Mutations in an antibody Fv against a Nostocales peptidase domain-containing protein

The starting design was an antibody Fv of 230 residues, and modelling found no reliable placement for it on its target, a peptidase domain-containing protein from Nostocales (possibly a single domain of it). Nothing was measured experimentally; all structures and binding effects were computational predictions.

Target sequence: MKLCRSLFKLSISCFISIFTVISSNPVTANNSFFGKISLSPNSETVKKTVTGYTGGAFSLSSVRKRDANRNLCIGFADPKPDHILVLEKDFPKLNIKVSSGGHDTTLLIVGPDKKTVHCGDDTGKSKDASINRRNWKAGTYQIWVGSFKARTRKTYRLSLQN

Starting design: VH: DVKLQESGGGSVKLGGSLKLSCVVSGFTFSKHYMSWVRQTPEKRLELVAVIDRKGFLTYYPDNVKGRFTISRDNAENTLYLQMSSLKSEDTALYYCARHPGRTALIDYWGQGTSVTVSS VL: DIQLTQSPASLAVSLGQRATISCRASQSVDDDGDNYLHWYQHKPGQPPKLLIKYGTELVSGVPARFSGSGSGTDFTLNIHPVEEEDTATYYCQHSGDLPYTFGGGTKLEIK

Structure prediction before any mutation:
């Protein structure tokens, strides 16, 4: 359901309009539009691919304004996470990539302590968003897959690989 | 050395149009958000427009929205500002500004190009 | 929009003394412990130059006599000791939200 992605940049007005809004706590919900992903590297290489689609109008900067490097988190998605990622143990490295056939996508990942924030957008020659980070702690992560333009519905594959 | 060089300023009548350019060098242009910032005759600094690395996201304050268009050509290392429906309050020195990453901090400014809007 | 109010509008300081410039924001520019407030020096005929980022962080190559302090809505740029080359207009800028805006400027002169 993507109807809650209508966006006004005036957060106070938005509050009044969506009074029964999802508590400011989408990060604790086990719910996501496209389900939960669990990773537990039994011995070595982990690779997992799931699908979803963009199409929201909710600014990702309203979930988290900036990542740990003081970069703005950009794009439009749903207030509710698109995916929940459970890391059953620490991962020294994890690469998370959106593949959408070259459409402009963004990523926002909020970690289990709620202060770990990763924002990604296109890298290199691809318009596909990616995050390549080290030292991922075990726990539950919330993932939003957004688009640069609001209400732009595009199917994507989300791949996770160590 | 980072270098930002604006051009295209001049005198123009009310309601007229003008296109500014900013040629850059000394850094990888396509990795940076860019802005136009203007200084009024009263020495006030005002944001005019912001553009992302690829030219897909733009921001305009209300007083220029619909009249100004920021764009970029990453192959030519050039930032543009297309101005139309010019008003007397658009008279200013226009700066090209570079942002590190996806921030709104300005780490480098150009020399500016002067625009005068007269009746 | 967040408005920035600088004071004083102009300031004359004797060589070697302290210049203190204030910047007040209409809303907090703090986000998760970082203050999104920056200081620029603008000398006539030159592009503006970044001095202090994020309230207190001195930019590489800027003399240590420049310092920034404050948080939330109230920020200060200090220049001590003031030198002849510091004659300029100083601006604060916030990057806490869009549009980012600037203070009205403070013109510093050496007596």
């Amino acid at each position: 359901m993507k109807l809650c992605r209508s966006l006004f940049k005036l957060s106070i007005s938005c509050f009044i309009s969506i009074f029964t809004v999802i508590s400011s706590n989408p990060v604790t919900a086990n719910n996501s539009f496209f389900g939960k992903i669990s990773l537990s590297p039994n011995s070595e290489t982990v690779k997992k691919t799931v699908t979803g689609y963009t199409g929201g109008a909710f600014s990702l900067s309203s979930v988290r304004k900036r990542d740990a490097n003081r970069n703005l988190c950009i794009g439009f998605a749903d207030p509710k996470p698109d995916h929940i990622l459970v890391l059953e143990k620490d991962f020294p490295k994890l690469n998370i990539k959106v593949s959408s056939g070259g459409h402009d996508t963004t990523l926002l990942i909020v970690g289990p302590d709620k202060k770990t924030v990763h924002c990604g957008d296109d890298t290199g020659k691809s318009k596909d968003a990616s995050i390549n980070r080290r030292n991922w702690k075990a726990g539950t992560y919330q993932i939003w897959v957004g688009s640069f333009k609001a209400r732009t519905r595009k199917t994507y594959r989300l791949s996770l690989q160590n | 050395d980072v270098k930002l060089q604006e051009s295209g300023g001049g005198s123009v009548k009310l309601g007229g149009s003008l296109k500014l350019s900013c040629v850059v060098s000394g850094f990888t242009f396509s990795k940076h958000y860019m802005s136009w910032v203007r200084q009024t005759p009263e020495k006030r600094l005002e944001l005019v427009a912001v553009i992302d690395r690829k030219g897909f996201l733009t921001y305009y304050p209300d007083n220029v929205k619909g009249r100004f268009t920021i764009s970029r050509d990453n192959a030519e290392n050039t930032l543009y500002l297309q101005m139309s429906s010019l008003k007397s309050e658009d008279t200013a020195l226009y700066y090209c500004a570079r942002h590190p990453g996806r921030t709104a901090l300005i780490d480098y400014w150009g020399q500016g190009t002067s625009v005068t809007v007269s009746s | 929009d967040i408005q920035l109010t600088q004071s004083p509008a102009s300031l004359a300081v004797s060589l070697g003394q302290r210049a203190t410039i204030s910047c007040r924001a209409s809303q907090s520019v703090d986000d998760d412990g970082d203050n999104y407030l920056h200081w620029y020096q603008h000398k006539p005929g030159q592009p503006p130059k970044l001095l202090i980022k994020y309230g207190t962080e001195l930019v590489s190559g800027v003399p240590a006599r420049f310092s920034g302090s404050g948080s939330g809505t109230d920020f200060t740029l200090n220049i001590h000791p003031v030198e002849e080359e510091d004659t300029a207009t100083y601006y604060c800028q916030h990057s806490g939200d869009l549009p980012y805006t600037f203070g009205g400027g403070t013109k510093l002169e050496i007596k």

Binder residues are marked heavy or light and numbered sequentially along each chain, not by an antibody scheme. Each mutant was made from, and compared with, the best design up to that point, called the working design.

1. Light Gly96Asp put an acidic side chain into CDR-L3. With the starting placement uncertain, the glycine had no contacts that could be assigned. The mutant's predicted grip on the target tightened, and it became the working design. Light Asp96 formed salt bridges and backbone hydrogen bonds with target Lys65 and Arg66. Engaging this basic loop probably helped the Fv settle, although the effects of charge and backbone bonding could not be separated here.

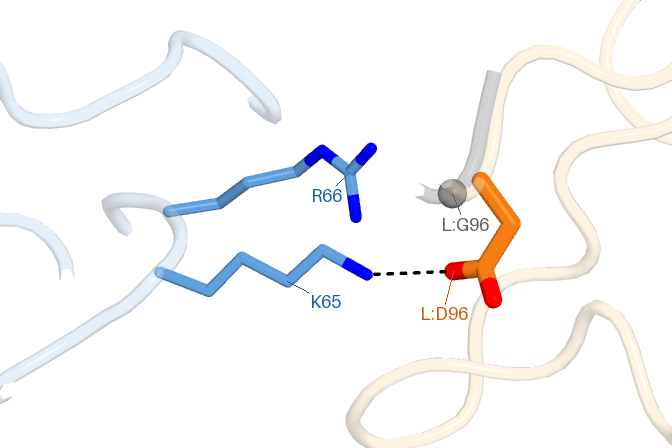
Light Gly96Asp, with the old residue in gray, the new side chain in orange, and target Lys65 and Arg66 in blue. Only one of the repeated predictions is pictured each time, with dashes for its possible hydrogen bonds; the text follows the consensus of the predictions, so the two can differ.

2. Light Asp31Tyr replaced a CDR-L1 aspartate that had a salt bridge to target Arg66. In summary, the computed change was neutral, and the aspartate was kept. The tyrosine lay against target Lys65 and Arg66 and hydrogen-bonded to the Lys65 backbone, while heavy Arg53 lost its salt bridge to target Asp122. The new packing and hydrogen bond may have roughly repaid the lost charge pairing.

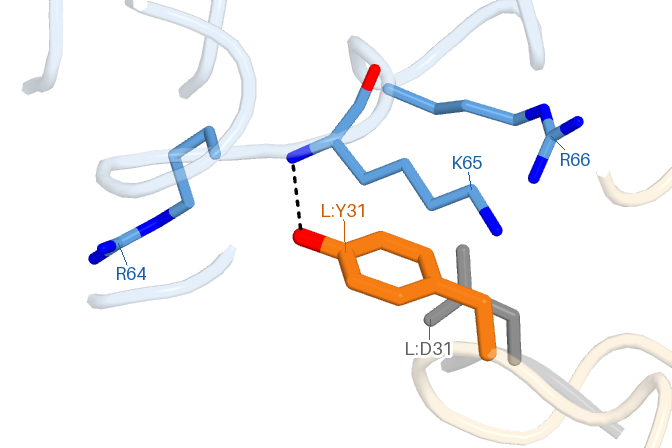
Light Asp31Tyr, shown with target Arg64, Lys65 and Arg66.

3. Heavy Phe56Gly removed a CDR-H2 ring that had rested on target Asp104. According to the prediction, the binder was no better or worse at holding the target, and the mutation was not kept. The glycine only grazed target Phe148, and the Fv shifted its position. The phenyl ring may have contributed little beside a carboxylate, or the shift may have made up for its loss.

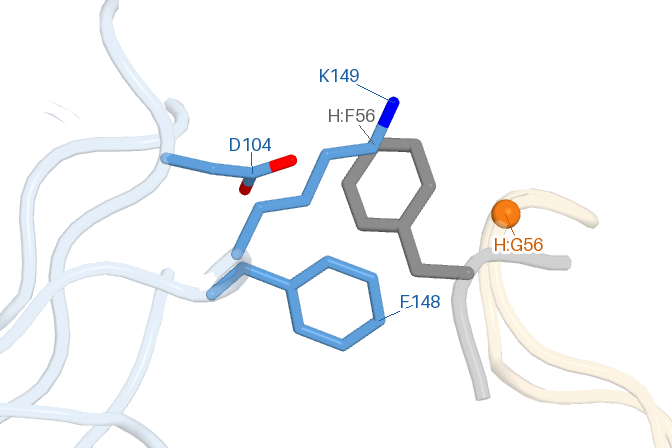
Heavy Phe56Gly, shown with target Asp104, Phe148 and Lys149.

4. Light Tyr54Phe took the hydroxyl off a CDR-L2 ring that lay against target Arg70. Predicted affinity probably stayed level, so the working design was unchanged. The phenylalanine met Arg70 as the tyrosine had, suggesting that this contact did not need the hydroxyl. The salt bridge from heavy Arg53 to target Asp122 again disappeared without evident cost.

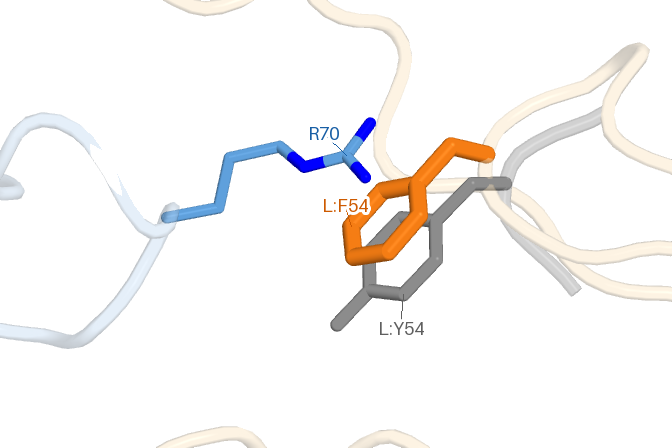
Light Tyr54Phe, shown with target Arg70.

5. Light Leu98Trp enlarged a CDR-L3 residue that had no consistent contact with the target. The prediction made this mutant better at holding the target, and it became the working design. The tryptophan had no lasting target contact either. Elsewhere, heavy Tyr33 came to rest on target Leu72 and heavy Leu57 on target Ile74, while heavy Arg102 lost its salt bridges to target Asp67 and Asp121 and its backbone hydrogen bond to target Asn71. The benefit was presumably indirect, perhaps because the larger ring adjusted the neighbouring heavy-chain loops toward hydrophobic packing.

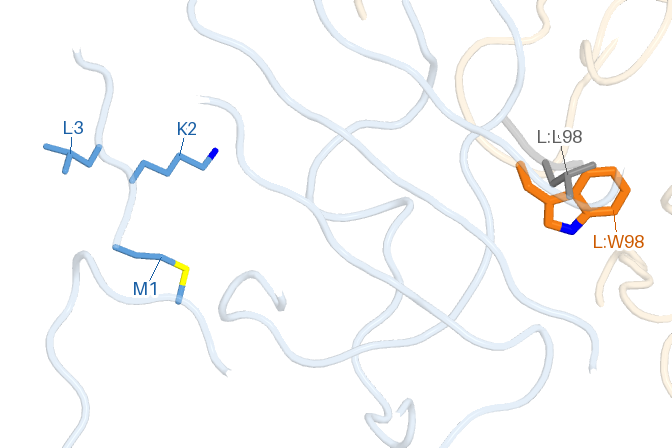
Light Leu98Trp, shown with target Met1, Lys2 and Leu3.

6. Light Asp31Asn neutralized the aspartate that touched target Lys65 and paired with target Arg66. Against the target, the mutant was predicted to perform worse than the working design, and it was dropped. The asparagine made no salt bridge and only brushed Lys65. Since asparagine is close to aspartate in size and shape, the missing charge was the likely cause.

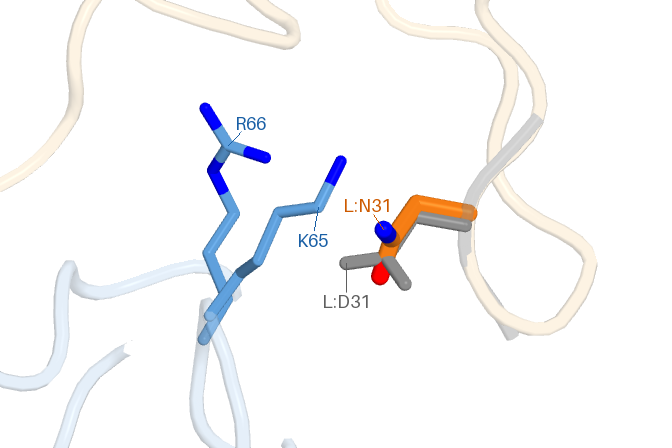
Light Asp31Asn, shown with target Lys65 and Arg66.

7. Light Ser95Tyr put a large ring in place of a CDR-L3 serine whose backbone hydrogen-bonded to target Arg66. The modelled grip loosened greatly, and the serine stayed. The tyrosine kept the backbone bond and reached target Leu72, but the Fv moved. Heavy Tyr33 left target Leu72, heavy Phe56 traded target Phe148 for Lys127, and heavy Lys54 traded its salt bridge with target Asp122 for a hydrogen bond to the Gly124 backbone. Heavy Arg102 regained its bond to target Asn71. The added bulk seemed to have pushed the heavy chain into a poorer position.

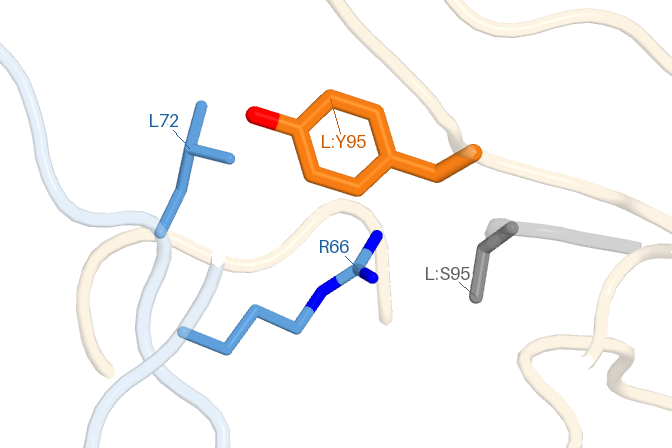
Light Ser95Tyr, shown with target Arg66 and Leu72.

8. Heavy Arg53His/Phe56Tyr/Ala104Ser changed CDR-H2 and CDR-H3 together. The arginine had formed salt bridges with target Asp121 and Asp122, the phenylalanine had lain against target Asp104 and Phe148, and the alanine had just reached target Leu72. In summary, the prediction was an improvement, and all three mutations were carried forward. Heavy His53 packed against target Phe148. Heavy Tyr56 kept the old ring's contacts, extended them to target Lys149 and hydrogen-bonded to target Asp104, while heavy Ser104 hydrogen-bonded to target Arg66. Heavy Arg102 recovered its salt bridge to target Asp121, and light Tyr36 came away from target Arg70. The new hydroxyls plausibly suited their charged neighbours, but no single mutation could be credited.

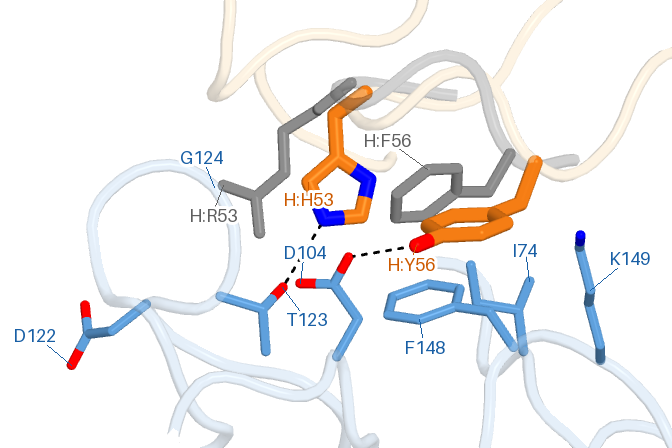
Heavy Arg53His/Phe56Tyr, shown with target residues including Asp104, Asp122, Phe148 and Lys149.

9. Heavy Tyr33Lys exchanged the CDR-H1 ring resting on target Leu72 for a flexible, positive side chain. After this mutation the binder showed a predicted loss in affinity, and the tyrosine was retained. The lysine hardly reached Leu72. Heavy Arg102 gained hydrogen bonds with target Asn71 and Leu72, and heavy Thr103 met Asn71, while light Asp31 lost its packing against target Lys65. The target leucine was probably better served by a broad aromatic face than by a charged chain.

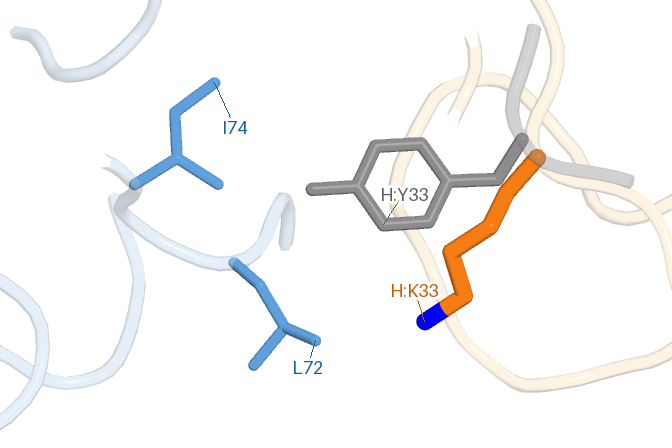
Heavy Tyr33Lys, shown with target Leu72 and Ile74.

10. Light Asp34Thr removed a CDR-L1 charge that had both touched target Arg70 and formed a salt bridge with it. Computed affinity probably remained level with the working design, which was left as it was. The threonine still lay against Arg70, and heavy Ser104 gained contact with target Leu72. This salt bridge appeared dispensable, perhaps because an ion pair open to water can yield little net energy.

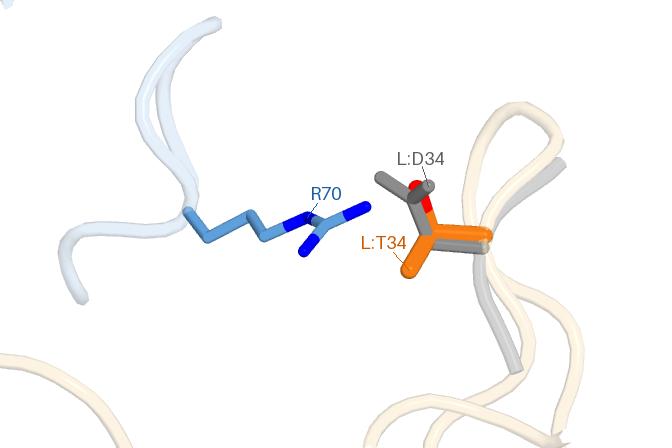
Light Asp34Thr, shown with target Arg70.

11. Light Asp31Phe placed a nonpolar ring where the aspartate had touched target Lys65 and paired with target Arg66. According to the prediction, the binder became worse at holding the target, and the mutant was set aside. The phenylalanine packed along both residues without a polar bond. It lacked the hydroxyl with which tyrosine could bond to the target backbone, a possible reason for their different results, though tyrosine had been tried in an earlier working design.

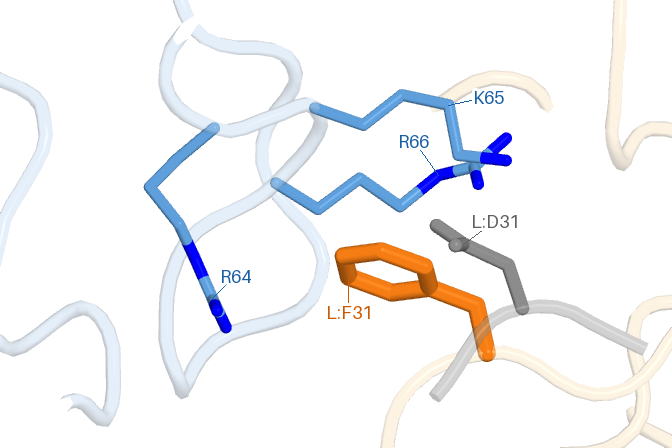
Light Asp31Phe, shown with target Arg64, Lys65 and Arg66.

12. Light Asp31Trp replaced the same partner of target Lys65 and Arg66 with a larger ring. In the model, the mutant performed far worse against the target than the working design, and it was discarded. The tryptophan spread over target Arg64, Lys65 and Arg66. Across the interface, heavy His53 left target Phe148 and heavy Arg102 lost its salt bridge to target Asp121. Heavy His53 instead bonded to the Asp121 backbone, and heavy Lys54 paired with Asp121 and bonded to the backbone of target Ser126. The lost charge and the disturbed heavy-chain contacts probably both contributed.

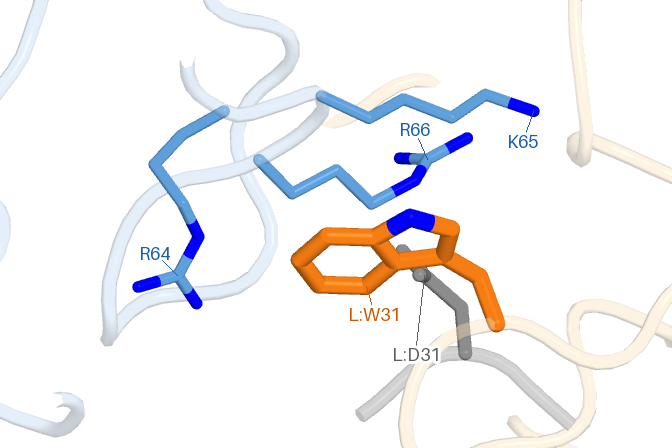
Light Asp31Trp, shown with target Arg64, Lys65 and Arg66.

13. Heavy His53Tyr enlarged the CDR-H2 ring that sat against target Phe148. The predicted grip loosened sharply, and the histidine was kept. The tyrosine lost Phe148 and only skimmed target Asp121, and heavy Tyr33 came off target Leu72. Heavy Arg102 gained a salt bridge to target Asp67 and a hydrogen bond to the Leu72 backbone. Since the long but flexible arginine had been accommodated here earlier, the rigid bulk of tyrosine was a likely problem.

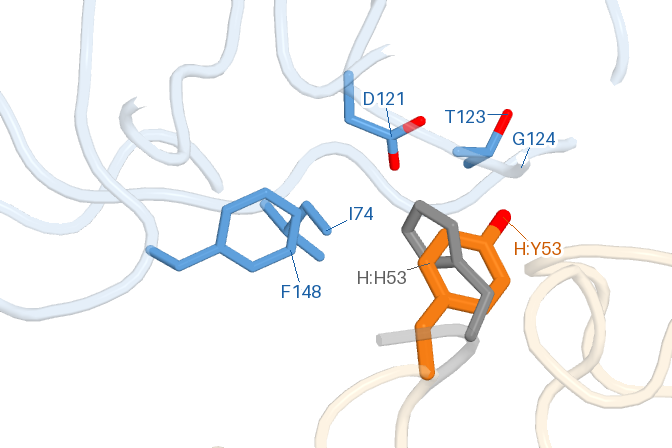
Heavy His53Tyr, shown with target residues including Ile74, Asp121 and Phe148.

14. Light Asp96Thr replaced the CDR-L3 aspartate that had salt bridges to target Lys65 and Arg66 and a backbone hydrogen bond to Arg66. The predicted result amounted to a neutral change, and the aspartate remained. The threonine kept only the backbone bond. The earlier gain over glycine may therefore have owed more to a less flexible backbone than to charge, or the charge may have mattered less once other contacts had developed.

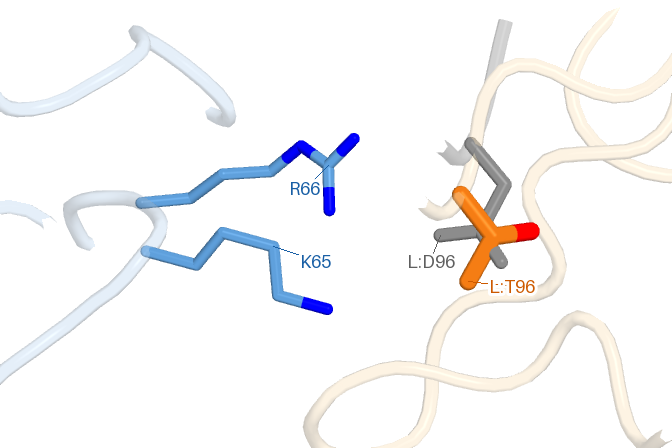
Light Asp96Thr, shown with target Lys65 and Arg66.

15. Heavy Asp52Glu added a methylene to a CDR-H2 residue that had been in marginal contact with target Ile74 and Phe148. After the mutation the binder showed a predicted gain in affinity, and it became the working design. The glutamate packed against both hydrophobic residues. As the charge was unchanged, the longer reach was the likely reason.

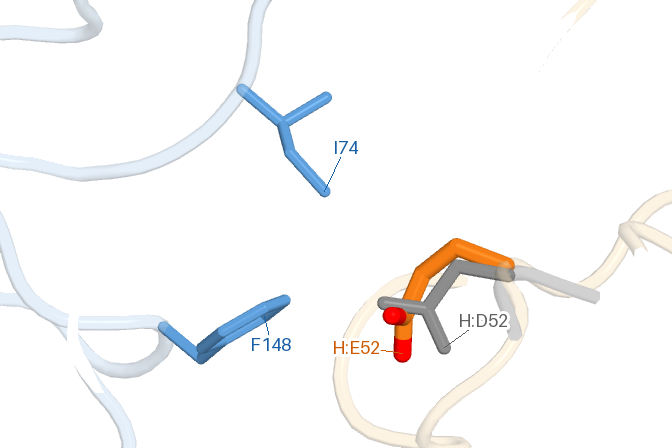
Heavy Asp52Glu, shown with target Ile74 and Phe148.

Mutant 15 was the best design overall, carrying heavy Asp52Glu/Arg53His/Phe56Tyr/Ala104Ser and light Gly96Asp/Leu98Trp. It was predicted to bind far better than the starting design, and its interface was modelled with confidence.

Final design: VH: DVKLQESGGGSVKLGGSLKLSCVVSGFTFSKHYMSWVRQTPEKRLELVAVIEHKGYLTYYPDNVKGRFTISRDNAENTLYLQMSSLKSEDTALYYCARHPGRTSLIDYWGQGTSVTVSS VL: DIQLTQSPASLAVSLGQRATISCRASQSVDDDGDNYLHWYQHKPGQPPKLLIKYGTELVSGVPARFSGSGSGTDFTLNIHPVEEEDTATYYCQHSDDWPYTFGGGTKLEIK

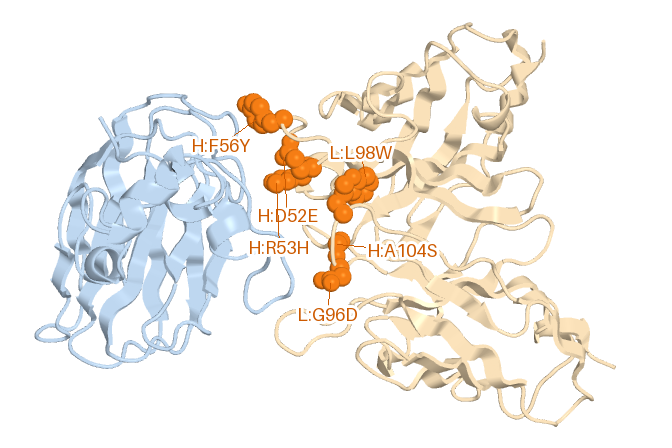
The final complex, with the target in pale blue, the binder in pale orange and the side chains that differ from the start as orange spheres.

The predictions favored an acidic light-chain surface facing target Lys65, Arg66 and Arg70. The charge mattered most clearly at light Asp31, where only tyrosine, with its hydrogen bond to the target backbone, held level. Light Asp34 and Asp96 also made salt bridges, but each tolerated threonine, and light position 54 accepted either tyrosine or phenylalanine against target Arg70. Light Glu57 and Asp97 paired with target Arg70 and Lys65 respectively, but were never varied. Small serine was preferred at light position 95, and tryptophan at light position 98 seemed to help indirectly.

On the heavy chain, the predictions favored close packing over target Leu72, Ile74 and Phe148, supplied by aromatic heavy Tyr33, the longer acid Glu52, compact His53 and Leu57. Polar contacts bordered this patch: heavy Lys54 paired with target Asp104 and Asp122, and heavy Arg102 with target Asp121. Heavy Tyr56 and Ser104 added hydrogen bonds whose separate worth was not established.

The predictions disfavored asparagine, phenylalanine and especially tryptophan at light position 31, lysine at heavy position 33, and tyrosine at light position 95 or heavy position 53. The largest predicted losses all came with a bulky ring and the loss of a heavy-chain contact with target Phe148, which argued for adding size only where that packing could be preserved.